Nanobody variants against immunity protein 51

The target is immunity protein 51 of a polymorphic toxin system from Actinomycetes. The site is a stretch of beta strands with many small or hydrophobic side chains, a few charged ones, and adjoining loops.

Target sequence: MSQDSSSARSRAVRVDDTGVRRQLADGSEESVTWSDLSAVVIRVIPEGPWDEDVFFMLAGSDGAGTAVPSGDPAADALLERLQMLPGFDHDKFVEAMTTDADEAYVVWKASDRTS

Starting nanobody: AVQLQASGGGFVQPGGSLRLSCAASGFTISRYAMGWFRQAPGKEREFVSAINAFVDITVYADSVKGRFTISRDNSKNTVYLQMNSLRAEDTATYYCARNKEFEFNFDRYDLSSWVWGQGTQVTVSS

Predicted complex (target, then binder):
Amino acid sequence: MSQDSSSARSRAVRVDDTGVRRQLADGSEESVTWSDLSAVVIRVIPEGPWDEDVFFMLAGSDGAGTAVPSGDPAADALLERLQMLPGFDHDKFVEAMTTDADEAYVVWKASDRTS
Amino acid sequence: AVQLQASGGGFVQPGGSLRLSCAASGFTISRYAMGWFRQAPGKEREFVSAINAFVDITVYADSVKGRFTISRDNSKNTVYLQMNSLRAEDTATYYCARNKEFEFNFDRYDLSSWVWGQGTQVTVSS
């Protein structure tokens, strides 16, 4: 979280009742609301950016979203919210958190009428 | 090096269909948001469609919704744009693009955030 350079992709992550917001180094913001959230992916990247190996990737319906490193101070609060989503795949989540393979795990999708 | 090769353009009458293909090399398409943009003579390049990394959440410009479909085939490392009910105003050079971000999020309005391939011409004319 205390990233200092302009090359950092995450300055601050906030999780609240409306959704997730991530401030970027260039002053812009990435966000997704809980009501617009369409997919959650656990991305495991052994040599990932910012010395992080695991990211919680959140996609909204408009194709925008954000990615939160598992080591971010907001990650615990985020995960608590995600695990409450109806249909969250806890088995895939456990698999994602126990592997060091370069993989992506889709752990949640909104309405099944889109699949 | 990253390469994006768009193909499948051509001449078609209004109401017709074309399918564009974008073969990628130097990266795995499932790890990035992929998109299509287009540019008519004298106009700025504009967003057409995109698809998320890893999941098939798709986004379309209002002008093409219901007529165009983006898809991808990860086994062929190729992105497609199926264009139906084509209109004269769809005439443009179409570009396949990869987002510069690491694998997931994208900004469809920030043209500098995309890596471009070569374009393919689509001409819709009676």

All structures and outcomes here come from computation, and none was measured. Numbering runs sequentially along each chain, without an antibody scheme, and residues belong to the nanobody unless marked as the target's. Each design is compared with the parent sequence, the best so far.

The first design, F54L+I57Y+N105D, ranks lower. In the parent, Phe54 in CDR2 rests against target Arg43 and Ala104, Ile57 meets target Ser38, and Asn105 in CDR3 meets target Glu30. The variant has no reliable pose, and no single swap can be blamed.

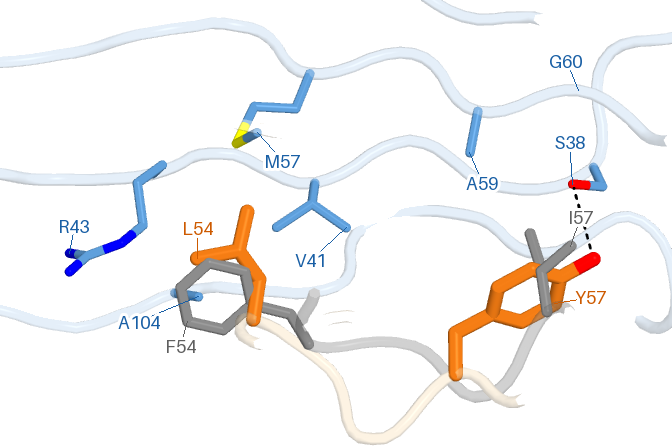
F54L+I57Y, with old side chains gray and new ones orange, near target Ser38, Arg43 and Ala104 in blue. In every panel, a dashed line is a polar contact in that particular model; the text counts only contacts that most of the models share.

F54Q is expected to be a weaker binder. A flexible polar amide replaces the ring lying on target Arg43 and Ala104. The new pose is uncertain, but this patch probably prefers a broad hydrophobic face.

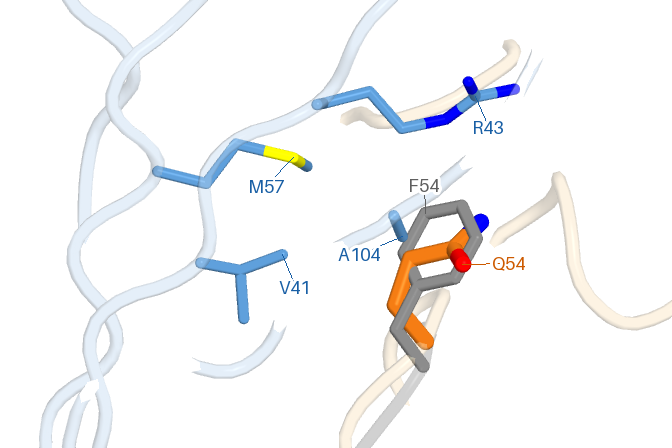
F54Q beside target Val41, Arg43, Met57 and Ala104.

R31G+N52R+R108N also ranks lower. Arg31 in CDR1 has a salt bridge to target Asp102 but lies near the like charge of target Arg43. Asn52 only grazes target Ala59 and Gly63, as Arg108 does target Asp62. Without a dependable pose, the cause stays open.

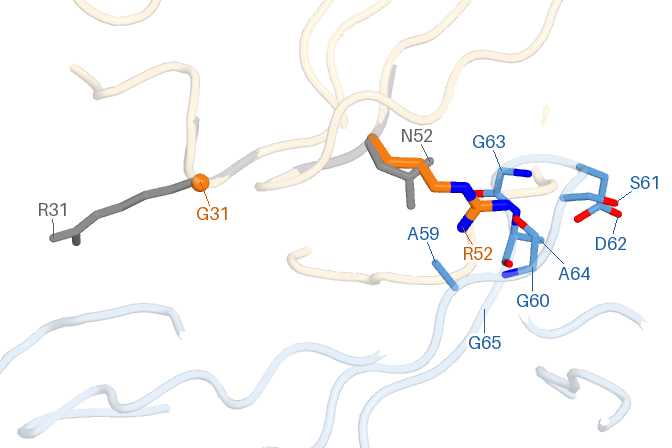
R31G+N52R laid onto the parent's pose, beside target Ala59 through Gly65.

With F54L+F102L+N105G, the prediction is weaker binding. Leucines replace both Phe54 and Phe102, the CDR3 ring that meets target Ile45, Pro49 and Trp50, while glycine removes the side chain beside target Glu30. Lost packing is a plausible cause, though the variant cannot be placed with confidence.

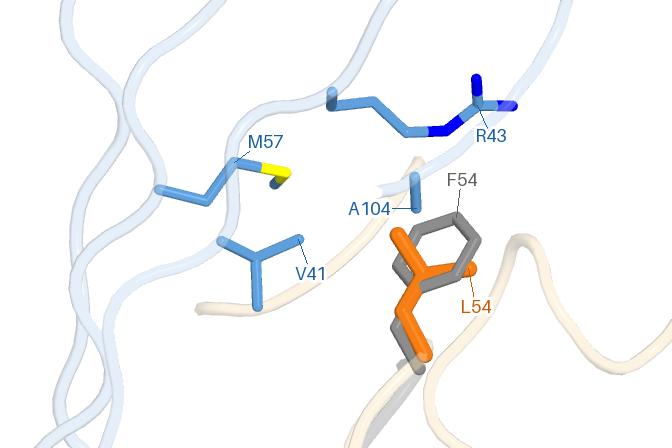
F54L near target Val41, Arg43, Met57 and Ala104.

R31I+F102Y+N105S ranks about level and is not kept. Ile31 makes no lasting contact, and Tyr102 retains only target Trp50. Ser105, however, hydrogen bonds to target Glu30, and Phe106 gains a backbone hydrogen bond with target Gly63. Gains and losses may cancel.

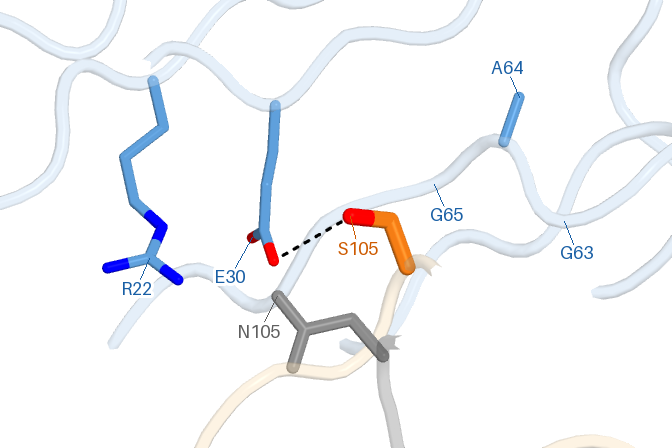
N105S near target Glu30, Gly63 and Ala64.

V55L+F102I ranks below the parent. Val55 in CDR2 sits on target Ala39 and Val106. Leucine adds bulk there, while isoleucine removes the ring beside target Trp50. No trustworthy pose emerges to show which matters.

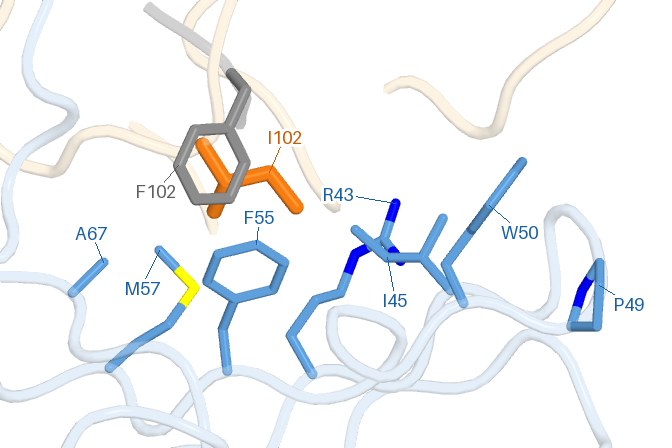
F102I among target Ile45, Pro49, Trp50 and Met57.

R31N+E103G+F104V ranks far higher and becomes the parent sequence. Asn31 gives up the salt bridge to target Asp102 but replaces likely repulsion from target Arg43 with a hydrogen bond. Gly103 brushes target Met57, whereas glutamate had no steady partner. Val104 keeps target Met57 and Ala59 and lets go of Leu58. Nearby, Phe102, Asn105 and Phe106 gain packing on target Met57, Gly65 and Asp62, respectively. Smaller residues may let CDR3 settle against the strands, although the three swaps share the credit.

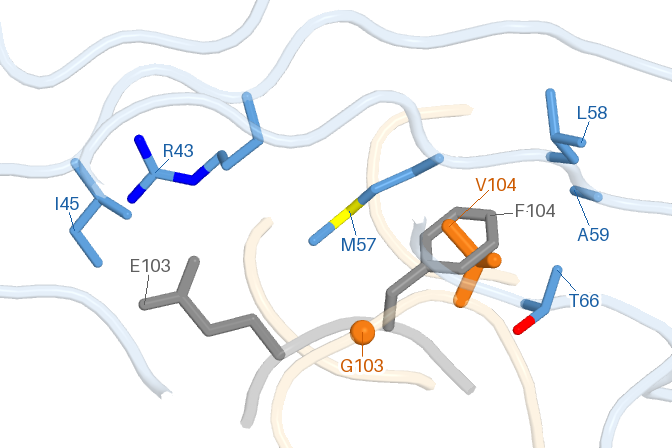
E103G+F104V beside target Met57, Leu58 and Ala59.

E101R is expected to be a stronger binder and is carried forward. Glu101 in CDR3 has no stable contact, whereas arginine forms a salt bridge with target Glu30 and a hydrogen bond to target Ser28. Reversing the charge near an acidic residue probably helps. Val104 also shifts from target Met57 to Gly65 and Thr66, and Asn105 trades its hydrogen bond with target Glu30 for one to the backbone of target Gly63.

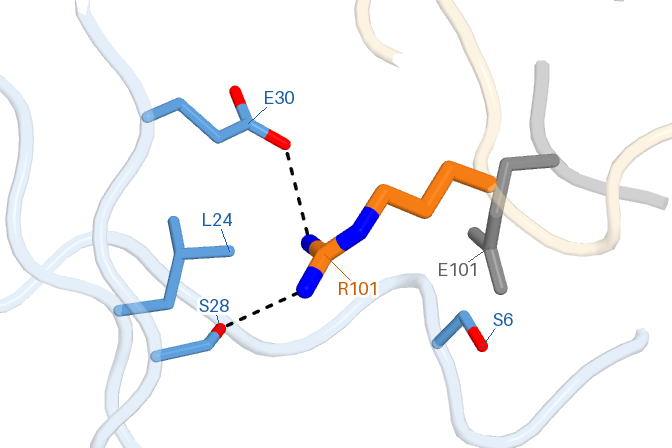
E101R near target Ser28 and Glu30.

V59Y+N105S ranks lower. Tyr59 in CDR2 keeps valine's contact with target Asp62, adds target Ser61 and hydrogen bonds to the backbone of target Gly60. Ser105 bonds to target Glu30 but lacks asparagine's hydrogen bonds to the backbone of target Gly63 and Gly65. That loss may outweigh the additions.

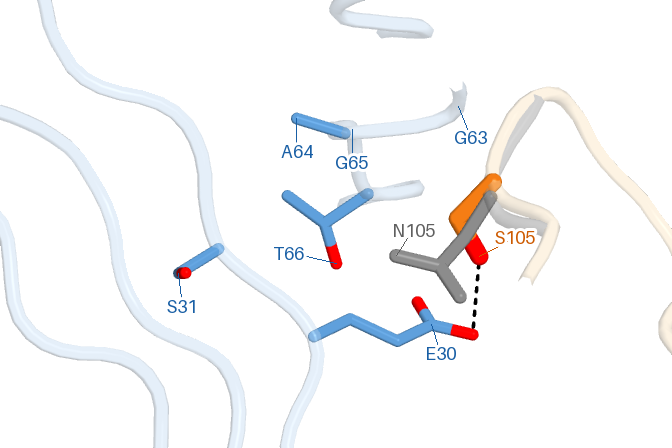
N105S beside target Glu30, Gly63 and Gly65.

V55I leaves the ranking essentially unchanged, so valine stays. Isoleucine keeps target Ala39 and Val106 and also reaches target Val41 and Lys109. There seems to be room for an extra methyl group, but little reward for it.

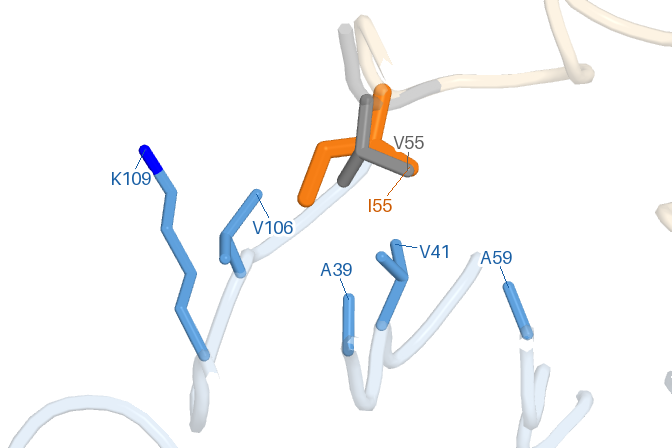
V55I among target Ala39, Val41, Val106 and Lys109.

K100A+F102W+F106N is expected to be a far weaker binder. In the parent's CDR3, Lys100 only skims target Asp4, but Phe102 lies on target Ile45 and Met57, and Phe106 covers target Asp62 and Gly63. Enlarging one ring and removing the other could unseat the loop, though no reliable pose confirms this.

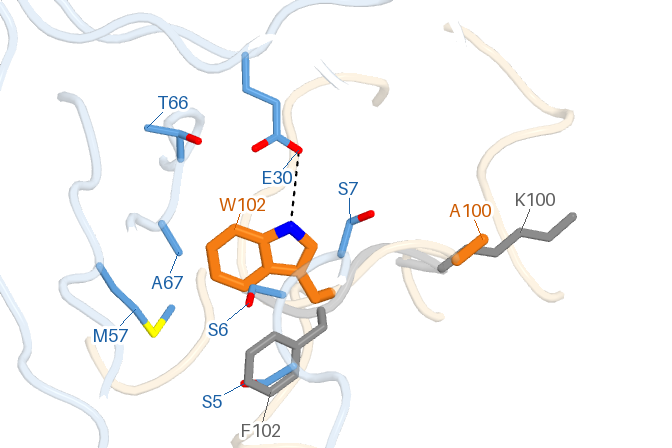
K100A+F102W near target Ser6, Glu30, Met57 and Ala67.

G26F+I29V ranks higher, and both swaps join the parent sequence. Neither CDR1 position has a steady target contact before or after. Elsewhere, Phe102 gains target Phe55 and Ala67, and Val104 regains target Met57 while leaving Thr66. The hydrogen bonds from Asn31 to target Arg43 and from Arg101 to target Ser28 disappear. The contacts offer no direct explanation, so the effect may work through loop shape.

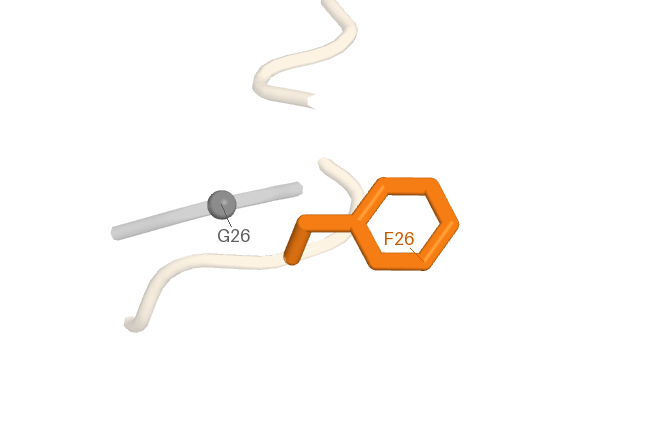
G26F, with no target residue close enough to draw.

N31D+I57L+V104F ranks far lower. Asp31 turns a faint contact with target Arg43 into a salt bridge, and Leu57 still meets target Ser38. But Phe104 keeps only target Met57, losing Ala59 and Gly65, while Phe54 loses target Val41 and Met57, and Phe102 loses target Ala67. A new charge pair apparently cannot make up for the disturbed packing.

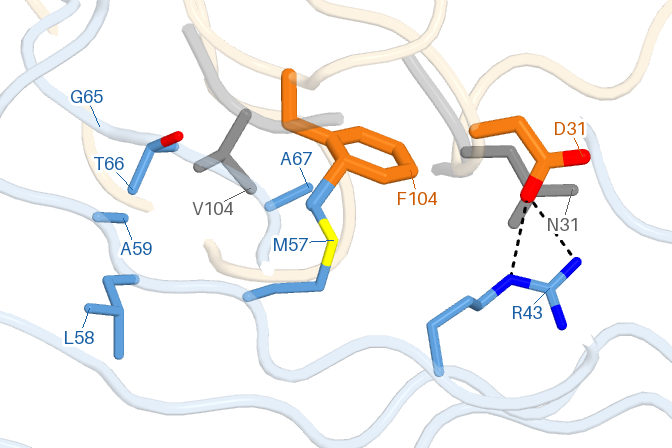
N31D+V104F near target Arg43, Met57, Ala59 and Gly65.

For N31G, weaker binding is expected. Asn31 touches target Arg43 only lightly, and glycine has no steady contact. Farther away, Val104 loses target Gly65, and Asn105 exchanges its hydrogen bond to target Gly63 for one to target Glu30. Asparagine may help position the nanobody more than its own contact suggests.

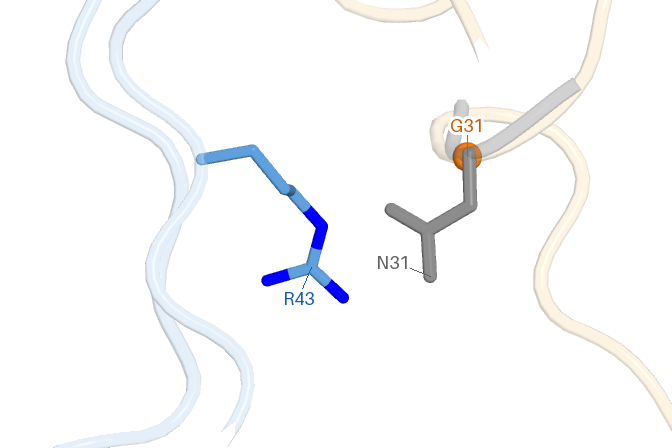
N31G beside target Arg43.

N105H ranks lower than the parent. Histidine still lies against target Glu30 and bonds to the backbone of target Gly63, but the bond to target Gly65 is gone. Phe102 also loses target Ala67, and Val104 loses target Met57. The compact amide seems to match this stretch of backbone better than a ring does.

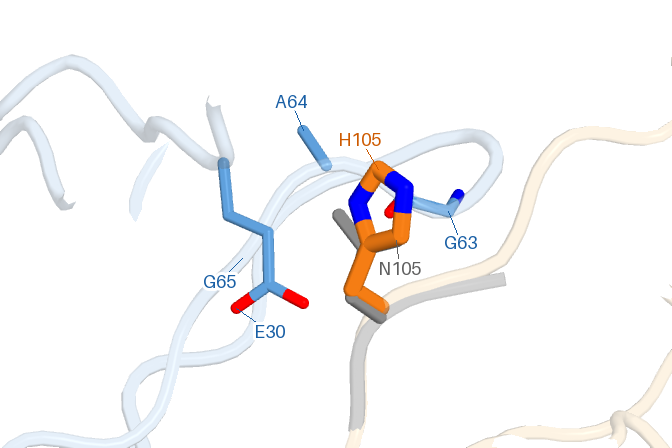
N105H near target Glu30, Gly63 and Gly65.

F102Y+V104F+N105S is predicted to be a much weaker binder. Tyr102 hydrogen bonds to target Arg43 but keeps only target Ile45 and Trp50 from a broad hydrophobic patch. Phe104 adds target Val41 and Leu58 and leaves Gly65, while Phe54 loses target Val41. Ser105 lacks the bonds to the target's backbone. Both designs that restore Phe104 fall far, which suggests crowding, though neither tests that swap alone.

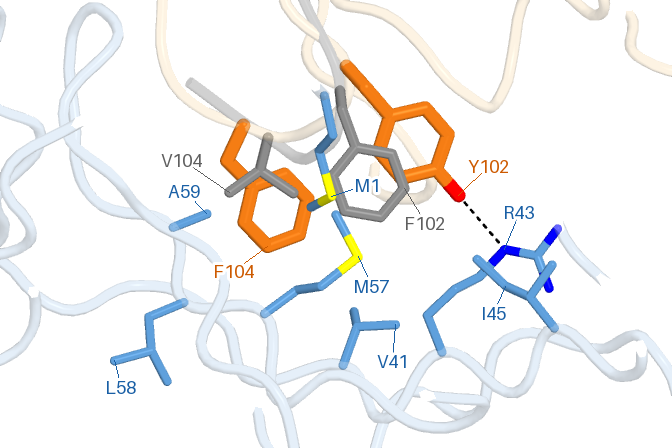
F102Y+V104F among target Val41, Arg43, Ile45 and Met57.

I57V ranks far below the parent. Valine, one carbon shorter, still touches target Ser38, and Asn31 regains its hydrogen bond to target Arg43. Phe102 loses target Ala67 and Val104 loses target Met57, hinting at a shifted pose, but these changes do not fully explain so large a drop.

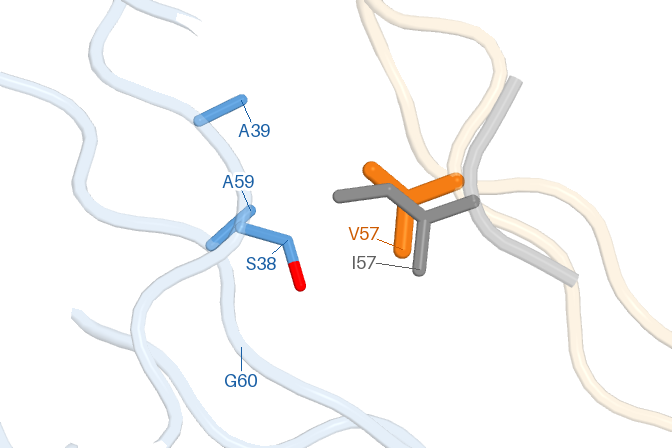
I57V beside target Ser38, Ala39, Ala59 and Gly60.

The best design overall is G26F+I29V+R31N+E101R+E103G+F104V. It ranks far higher than the start, and its interface is predicted with confidence.

Final sequence: AVQLQASGGGFVQPGGSLRLSCAASFFTVSNYAMGWFRQAPGKEREFVSAINAFVDITVYADSVKGRFTISRDNSKNTVYLQMNSLRAEDTATYYCARNKRFGVNFDRYDLSSWVWGQGTQVTVSS

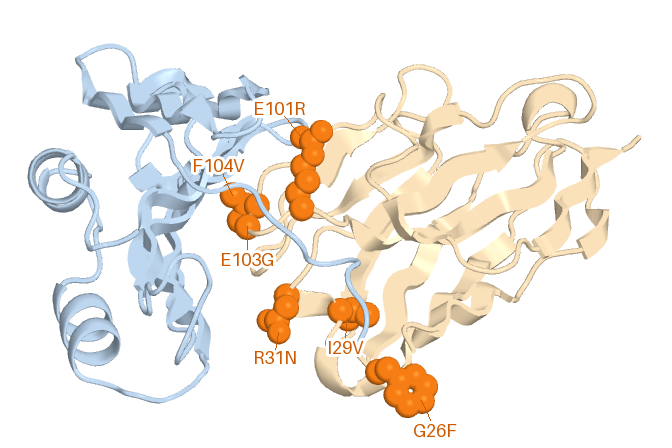
The whole final complex, with the target pale blue, the nanobody pale orange and side chains that differ from the start as orange spheres.

The predictions favor a binder that covers the target's strands with hydrophobic side chains from CDR2 and CDR3. Phenylalanine suits position 54, against target Val41, Arg43, Met57 and Ala104, and position 102, against target Ile45, Pro49, Trp50, Phe55, Met57 and Ala67. Around them, the preferred residues are valine or isoleucine at 55, isoleucine at 57, and the small pair Gly103 and Val104.

Along the target's Asp62 to Gly65 stretch, the modelled interface uses hydrogen bonds from Asn105 to the target's backbone, packing from Val59 and Phe106, a backbone hydrogen bond from Phe106, and a salt bridge from Arg108. Arginine is favored over glutamate at 101, as are asparagine at 31 and the pair Phe26 and Val29, although none is a steady contact in the final complex. The predictions argue against replacing the interface phenylalanines, restoring bulk at 104, shortening Ile57, or trading Asn105's backbone bonds for other contacts.